Side-chain preferences of a minibinder against a zinc-ribbon domain-containing protein

The starting design is a 70-residue minibinder that lays its β-strands against the strands of its target, a zinc-ribbon domain-containing protein. All structures and outcomes here are computed: each effect is judged from a modelled complex, with no laboratory measurement behind it.

Target sequence: MNDPAENAADSDQVPETVRDQLDELELPELRGVLSYVQRRIESLRRPIAEEIVETATGEVVDIENHGTHAIVRTHPPDPDGPGVDTELVSLYHVRRERHVNGEELLHWSFLGDIRDTVEWRCNSCGRPLDASGGSCPHCGSEQTEPRDTER

Starting binder sequence: SEMYFFEIEGYEVLIFIFENDDYILIYIAMFDEEDYELFSLVINLYDDGSYEAELRGNIDDLLWFLEKLQ

Predicted starting complex, target first:
Amino acid sequence: MNDPAENAADSDQVPETVRDQLDELELPELRGVLSYVQRRIESLRRPIAEEIVETATGEVVDIENHGTHAIVRTHPPDPDGPGVDTELVSLYHVRRERHVNGEELLHWSFLGDIRDTVEWRCNSCGRPLDASGGSCPHCGSEQTEPRDTER
Amino acid sequence: SEMYFFEIEGYEVLIFIFENDDYILIYIAMFDEEDYELFSLVINLYDDGSYEAELRGNIDDLLWFLEKLQ
Repeated sequence: MNDPAENAADSDQVPETVRDQLDELELPELRGVLSYVQRRIESLRRPIAEEIVETATGEVVDIENHGTHAIVRTHPPDPDGPGVDTELVSLYHVRRERHVNGEELLHWSFLGDIRDTVEWRCNSCGRPLDASGGSCPHCGSEQTEPRDTER
Repeated sequence: SEMYFFEIEGYEVLIFIFENDDYILIYIAMFDEEDYELFSLVINLYDDGSYEAELRGNIDDLLWFLEKLQ
């Protein structure tokens, strides 16, 4: 039983007439064909940014597009309502991942949250605090002030 | 922010660095030849030199990666 999808499926799908024509080409012509095919494949691929916008949870704020992967910033859904939390930025790495059936789906890896409002932070270690004043539970410092996390 | 992408012995490695006034976030991920994630590591470095780290995936693959850097 052949399993052409595992190792040779792409080359087996070349139409015979195309294969015959390619066999007649010289090296410079083959390099041109390779370049053309690569551009053709990229033009047929859906841009990752379009898939990101369609599959994102919340509102996409920014996409740093690197082709097959991206860094994405979102405002996550507001747990108390139908909108988004505009004071929070969730940071993701997003990439295309090939699955066994040949489909490419987006894989989202959560990197962390960034707040861009005034909040209490420890001036010594920078970790967020629940309330102003008192000692930092992480490092013991008593220096806490309201700060913008994205100065 | 900064992003680096390179290969070590056929494995793809991604490093992403985000920095603000309070801390540095470092994301390291490694992928095999079939583009599956072998591990990823998220590190937060704070002003006082302390850190928090989260490893996702196989620690043996992380240790292999660290050995190759030496």

The binder's Met3, Phe16, Phe18 and Leu25 cover a largely nonpolar target surface formed by His66, Ile71, Leu91, Leu111 and Ile114. Alongside them, binder Leu14, Tyr27 and Phe31 gather around target His93, to which Tyr27 forms a hydrogen bond. Further out, binder Asp35 and Arg56 make hydrogen bonds to target Arg95 and the backbone of Phe110, respectively. Each trial mutates the binder and is compared with the parent, the best design up to that point.

The first trial makes Phe16Tyr, which the model suggests enhances binding. Phe16, on the binder's second strand, packs against target Ile71, Leu91 and Leu111. Tyrosine gives up Leu91 but keeps the other contacts and adds a hydrogen bond to target Arg73. It plausibly suits a site where nonpolar surface meets a polar edge. This variant becomes the parent.

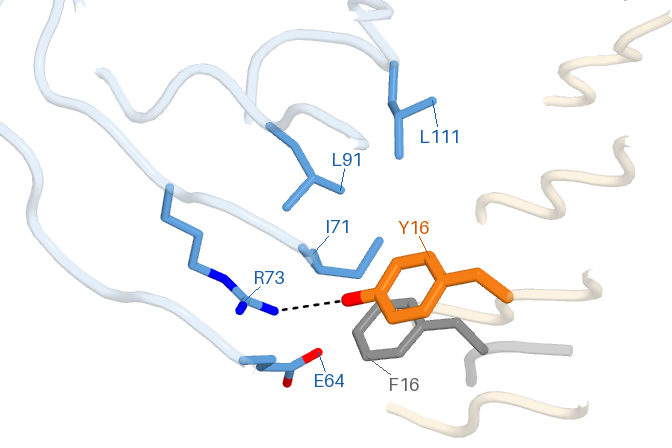
Phe16Tyr near target Ile71, Arg73, Leu91 and Leu111, with the old side chain gray, the new one orange and target residues blue. Dashes in these pictures mark polar contacts in a single prediction; some don't hold up in repeat predictions, and the text doesn't count them.

Against that parent, Leu25Tyr loses heavily on predicted affinity. Leu25, on the third strand, rests on target Leu111, whereas the variant cannot be placed on the target with confidence. A long, rigid ring may not fit the space that leucine occupies.

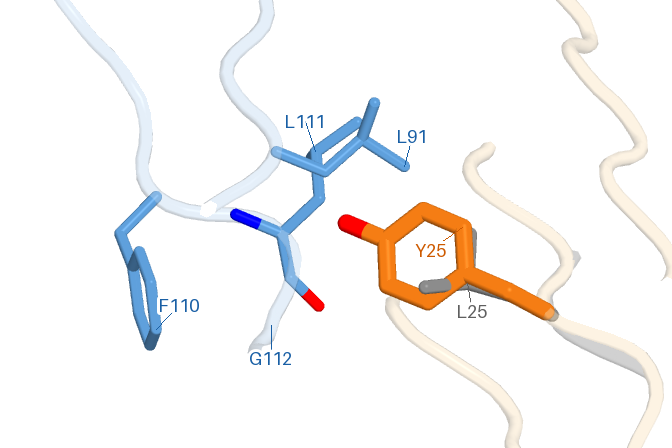
Leu25Tyr laid onto the earlier design's pose, near target Leu91, Phe110, Leu111 and Gly112.

With Glu9Arg and Asn20Leu together, predicted affinity is compromised. Loop position 9 makes no lasting contact in either form. On the second strand, Leu20 packs against target Ile114, which Asn20 only grazes, but the binder shifts. Its Phe18 moves from Ile114 to Ile71 and Leu91, Met3 leaves Ile71, and Leu14 takes over from Phe5 at target His69. The new nonpolar contact thus comes with a broader rearrangement, which cannot be assigned to either mutation alone.

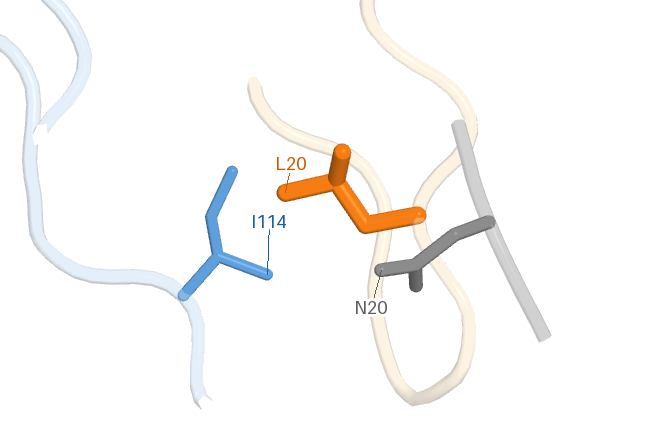
Asn20Leu beside target Ile114.

Pairing Glu9Arg with Glu12Tyr counts as a large loss for predicted binding, and no reliable pose emerges. In the parent, Glu12 on the second strand forms a hydrogen bond with target His69. Removing that carboxylate may matter, as may the overall move toward positive charge, but Glu9Arg is never tested alone.

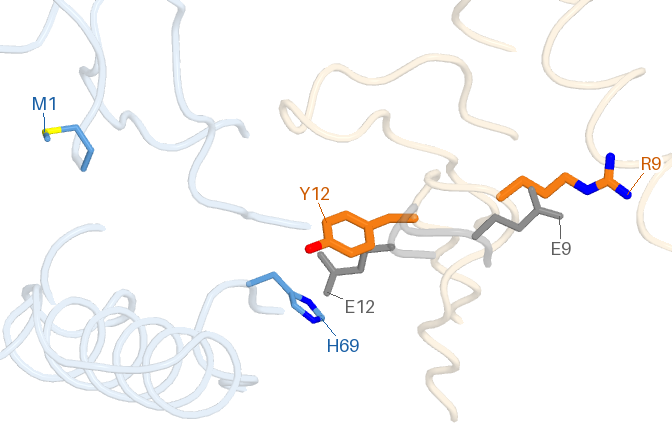
Glu12Tyr and Glu9Arg, with target Met1 and His69.

According to the model, Tyr16Ser with Asp22Gln likely diminishes binding sharply, leaving the binder's position uncertain. Serine is too small to replace the ring's packing on target Ile71 and Leu111. Neutral glutamine cannot keep the salt bridge that loop residue Asp22 makes with target Arg121 in this parent. Either loss could contribute.

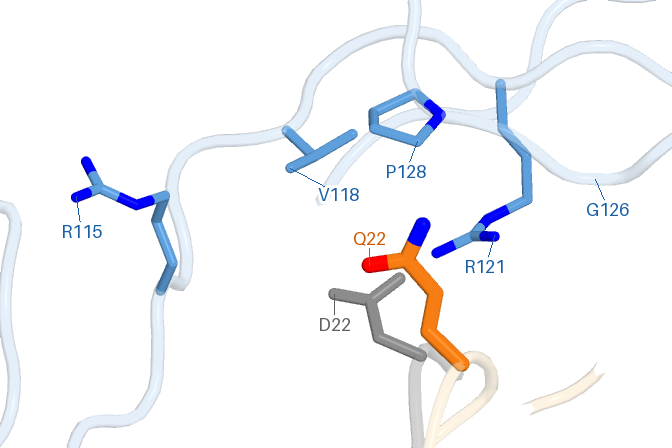
Asp22Gln laid onto the earlier design's pose, near target Arg115, Val118 and Arg121.

The variant carrying Asp22Ser and Tyr27Lys falls far behind the parent on predicted affinity and has no dependable pose. It again removes the charge that pairs with target Arg121. It also replaces a third-strand ring, which packs on target His93 and Leu111 and hydrogen-bonds to the former, with a flexible cation that is probably a poor match for that surface.

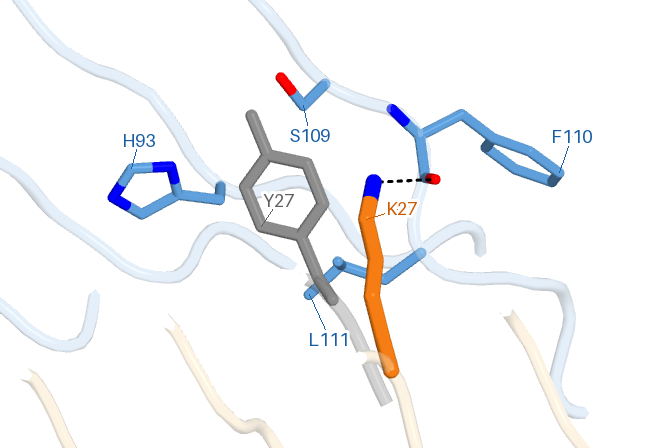
Tyr27Lys near target His93, Ser109, Phe110 and Leu111.

For Phe31Tyr with Tyr36Trp, predicted affinity is essentially unaltered. On the third strand, Tyr31 retains the packing of Phe31 against target His69 and Arg95 but loses His93. Loop position 36 stays peripheral, brushing target Arg95 and Glu97 as tyrosine, and Glu97 and His99 as tryptophan. These aromatic exchanges appear tolerated together, and the parent is kept.

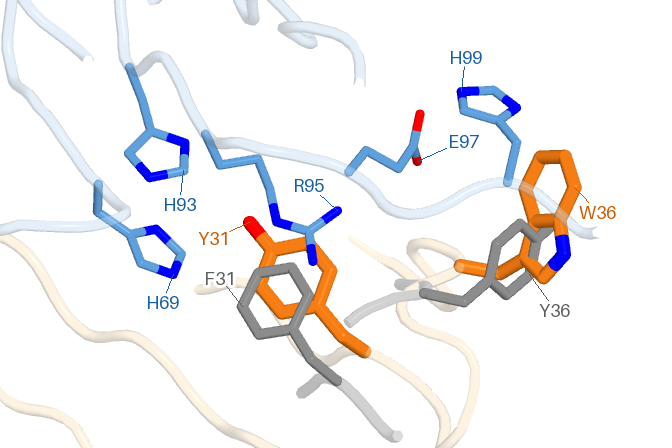
Phe31Tyr and Tyr36Trp near target His69, His93, Arg95, Glu97 and His99.

Phe5Asp with Asp22Glu comes out as a loss for modelled binding. Phe5, on the first strand, packs against target His66 and His69, whereas aspartate scarcely reaches His69. Glu22 keeps its negative charge but not the salt bridge to target Arg121. The binder shifts, bringing its Met3 and Leu14 onto His69, which apparently does not make up for the lost ring and ion pair.

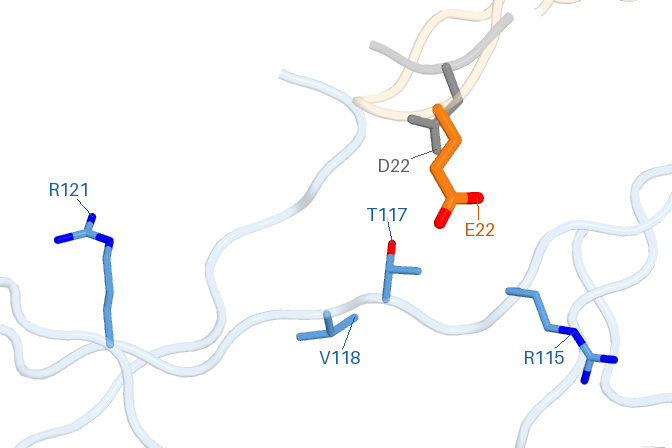
Asp22Glu near target Arg115, Thr117, Val118 and Arg121.

The model indicates that Leu25Arg with Glu33Lys greatly diminishes binding. Arg25 still packs on target Leu111 and adds a hydrogen bond to its backbone, but it does so in a different binding pose. Loop position 33 has no persistent contact before or after. As with tyrosine, a long side chain at position 25 may be incompatible with the original fit, although the charge reversal at 33 could also contribute.

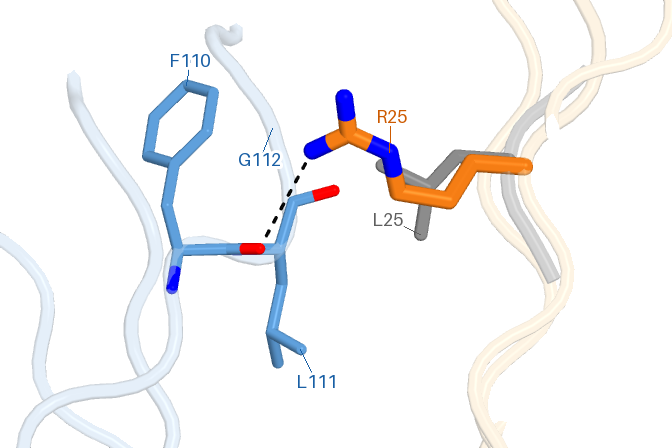
Leu25Arg near target Phe110, Leu111 and Gly112, with the old binder laid onto the new pose.

Combining Glu12Asn and Tyr16His gives a variant that trails the parent widely on predicted affinity, without a trustworthy pose. Asparagine removes the carboxylate that bonds to target His69. Histidine keeps a ring at position 16, but a smaller, more polar one that would likely cover target Ile71 and Leu111 less well. The two effects cannot be separated.

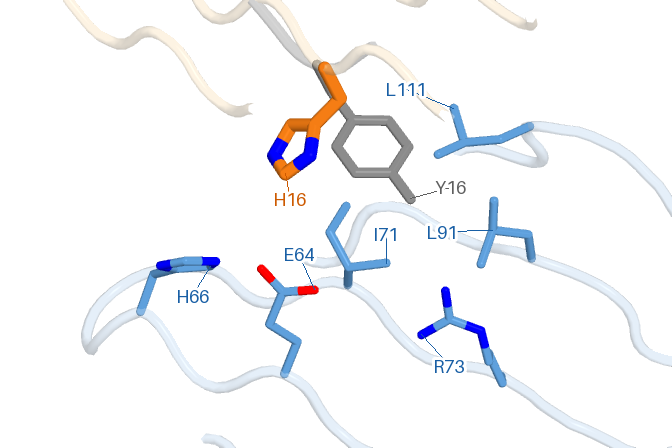
Tyr16His near target Ile71, Arg73, Leu91 and Leu111.

Predicted affinity for Glu37Gln with Asp48Ile is reduced. Both are loop positions, and residue 37 only skims the target around Arg95 and Ser109 in either form. Ile48 loses the salt bridge from Asp48 to target Arg127 and finds no replacement, while binder Arg56 loses its hydrogen bond to the backbone of target Phe110. These polar losses offer a reasonable explanation.

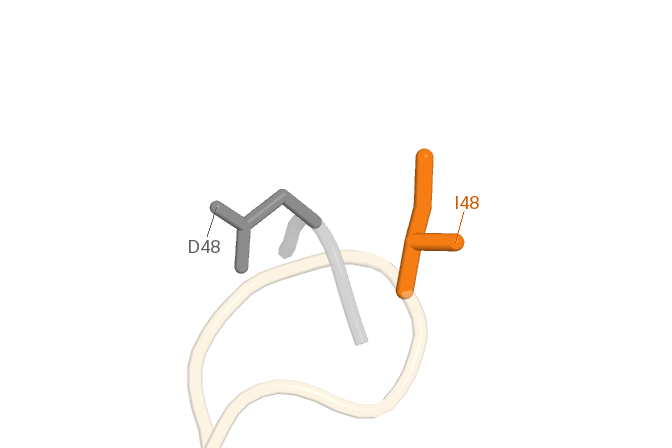
Asp48Ile, with the old binder laid onto the new pose and no target residue close enough to be drawn.

Asn20Tyr on its own rates as a severe setback for predicted binding. Asn20 makes only slight contact with target Ile114, yet the tyrosine variant has no well-determined pose. Together with the leucine trial, this suggests that position 20 accommodates larger, more hydrophobic side chains poorly, though the parent's contacts do not show why.

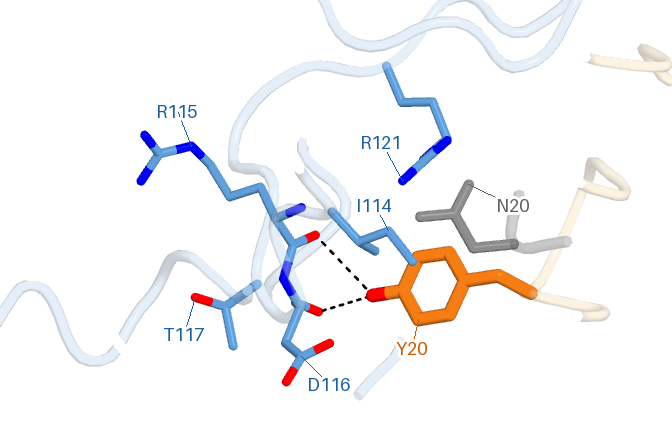
Asn20Tyr near target Ile114, Arg115, Asp116 and Arg121.

In the model, Asp47Trp with Arg56Trp likely weakens binding. Loop residue Asp47 has no stable partner, whereas Trp47 packs on target Cys125 and forms a backbone-to-backbone hydrogen bond with it. On the fifth strand, however, Trp56 merely brushes target Phe110, losing the hydrogen bond that Arg56 makes to its backbone. That loss may outweigh the new peripheral contact.

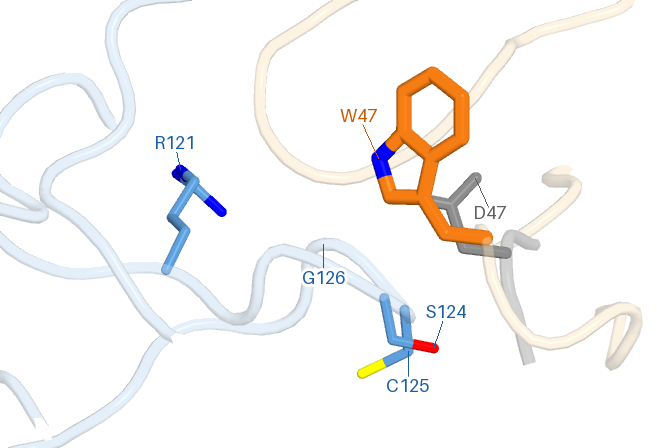
Asp47Trp near target Arg121, Ser124, Cys125 and Gly126.

Relative to the parent, Met3His with Asp35Tyr loses by a wide margin on predicted affinity and cannot be positioned reliably. Met3, on the first strand, packs against target His66 and Ile71, and histidine makes that position more polar. Loop residue Asp35 bonds to target Arg95 through its backbone, an arrangement that a bulky ring might disturb. Either mutation could be responsible.

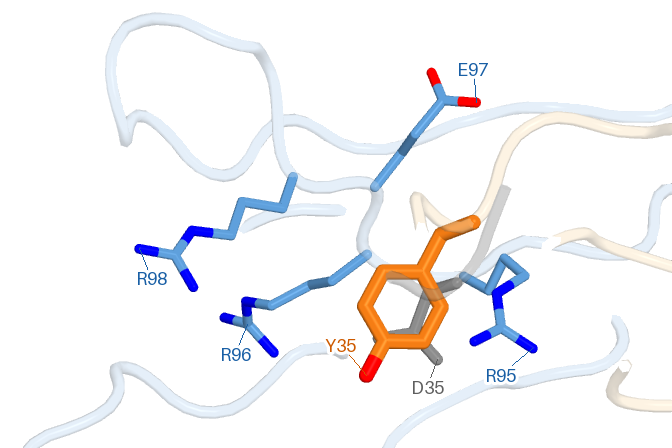
Asp35Tyr near target Arg95, Arg96, Glu97 and Arg98.

With Glu34Tyr and Asp35Gly in that same loop, predicted affinity is improved. Glu34 hardly reaches target Arg98, whereas Tyr34 packs against it and makes a backbone-to-backbone hydrogen bond with it. Gly35 gives up the bond to Arg95 and lies lightly along target Arg95 to Glu97. Aromatic rings pack well on arginine, and glycine may let the loop adopt the necessary shape, though the credit belongs to the pair. Both mutations enter the parent.

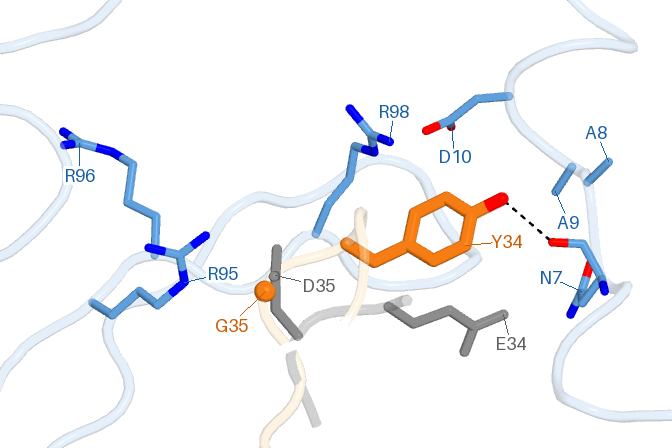
Glu34Tyr and Asp35Gly near target Asn7, Asp10, Arg95, Arg96 and Arg98.

Met3Tyr is best described as neutral for predicted binding. Tyrosine packs on target His66 and Ile71 just as methionine does, so the position appears to accept a ring without benefiting from it. Met3 is retained.

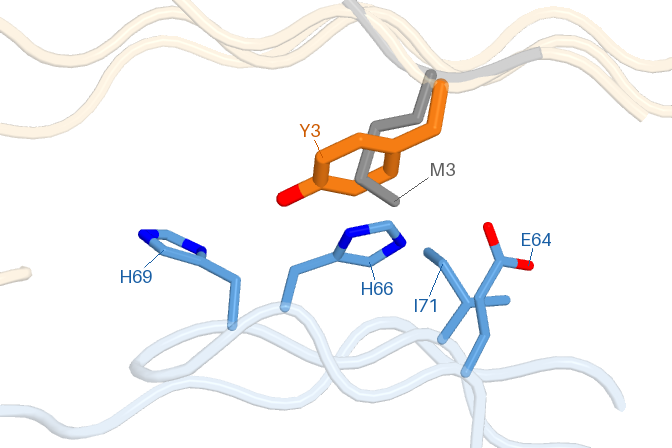
Met3Tyr near target Glu64, His66, His69 and Ile71.

Tyr27Arg with Val42Leu is expected to diminish binding. Arg27 still lies on target Leu111, but it loses the packing and hydrogen bond to His93 and puts a positive charge near target Arg95. On the fourth strand, Leu42 packs against Leu111 more fully than valine does. The lost His93 contacts and likely repulsion seem to dominate, consistent with the earlier lysine variant.

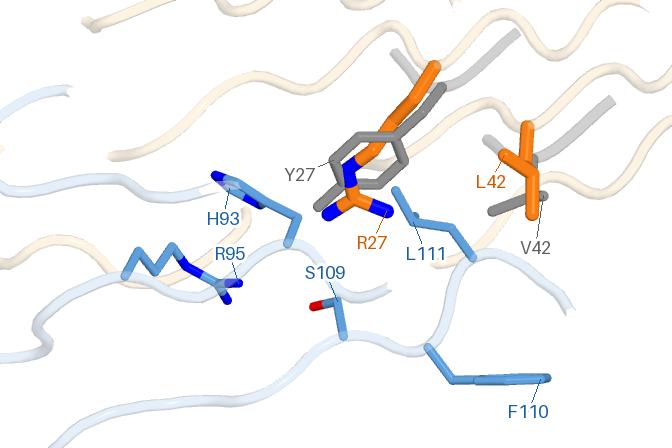
Tyr27Arg and Val42Leu near target His93, Arg95 and Leu111.

The variant with Tyr23Met and Leu25Ile beats the parent on predicted affinity. On the third strand, Met23 exchanges the tyrosine's hydrogen bond to the backbone of target Asp113 for packing on Ile114. Ile25 keeps target Leu111 and also reaches Gly112. Elsewhere, binder Met3, Phe18 and Val42 gain packing on target His69, Leu91 and Leu111, respectively. Isoleucine is compact and favors strands, and the pair seems to seat the binder more closely, although neither mutation is isolated. Both are carried forward.

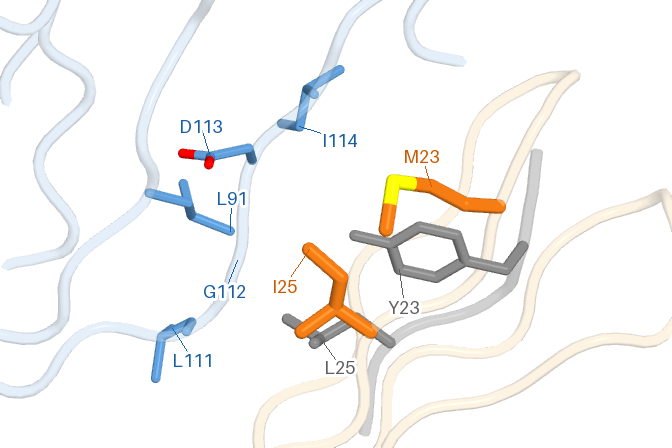
Tyr23Met and Leu25Ile near target Leu91, Leu111, Gly112, Asp113 and Ile114.

For Asp21Tyr, predicted affinity is about unchanged. The new loop ring packs on target Thr149, which aspartate only approaches. Target Arg95 gains a backbone hydrogen bond from binder Gly35 and switches its salt bridge from binder Glu12 to Glu37, while binder Arg56 loses a hydrogen bond to target Ser109. The gains and losses may cancel, and the parent stands.

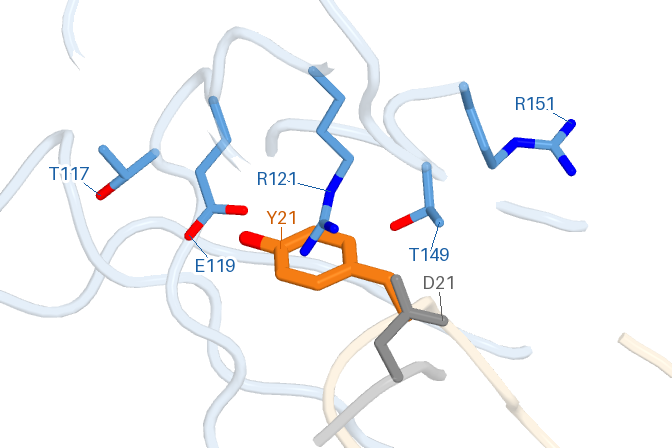
Asp21Tyr near target Thr117, Glu119, Arg121, Thr149 and Arg151.

The best design overall carries Phe16Tyr, Tyr23Met, Leu25Ile, Glu34Tyr and Asp35Gly. It is predicted to bind far better than the starting design, and its interface is modelled with confidence.

Final binder sequence: SEMYFFEIEGYEVLIYIFENDDMIIIYIAMFDEYGYELFSLVINLYDDGSYEAELRGNIDDLLWFLEKLQ

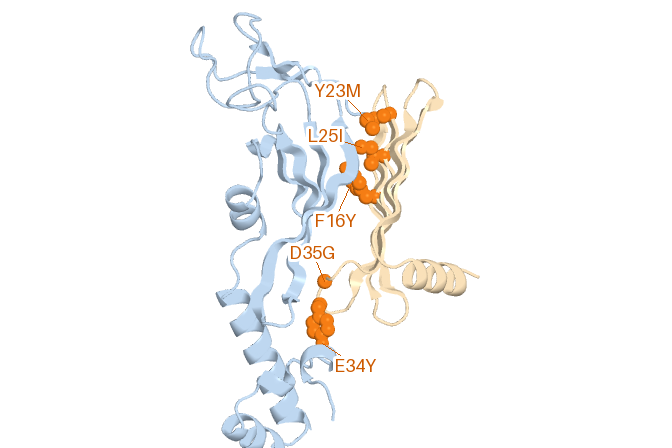
The final complex, with the target pale blue, the binder pale orange and side chains that differ from the start shown as orange spheres.

The predictions favor a binder that covers target Ile71, Leu91, Leu111 and Ile114 with closely fitted hydrophobic side chains. Binder position 16 does best with tyrosine, although its Arg73 hydrogen bond is not evident in the final model. Position 25 favors a compact aliphatic residue, with Ile25 and Met23 the preferred pair, while Phe18 and Val42 complete the patch and position 3 accepts methionine or tyrosine. Around target His93, the favored arrangement keeps Leu14, an aromatic ring at 31, and Tyr27 for both packing and hydrogen bonding.

At the margins, the predictions favor Tyr34 with Gly35 beside target Arg98, an acidic Glu12 facing Arg95, and Arg56 bonding to Ser109 and the Phe110 backbone. They disfavor tyrosine at 20 or 25. From paired mutations, and so less certainly, they also argue against positive charge at 25 or 27, smaller polar residues at 5 or 16, and replacing Asp22 or Asp48. Extra peripheral contacts appear to offer little if they come at the expense of the central fit or the polar bonds around it.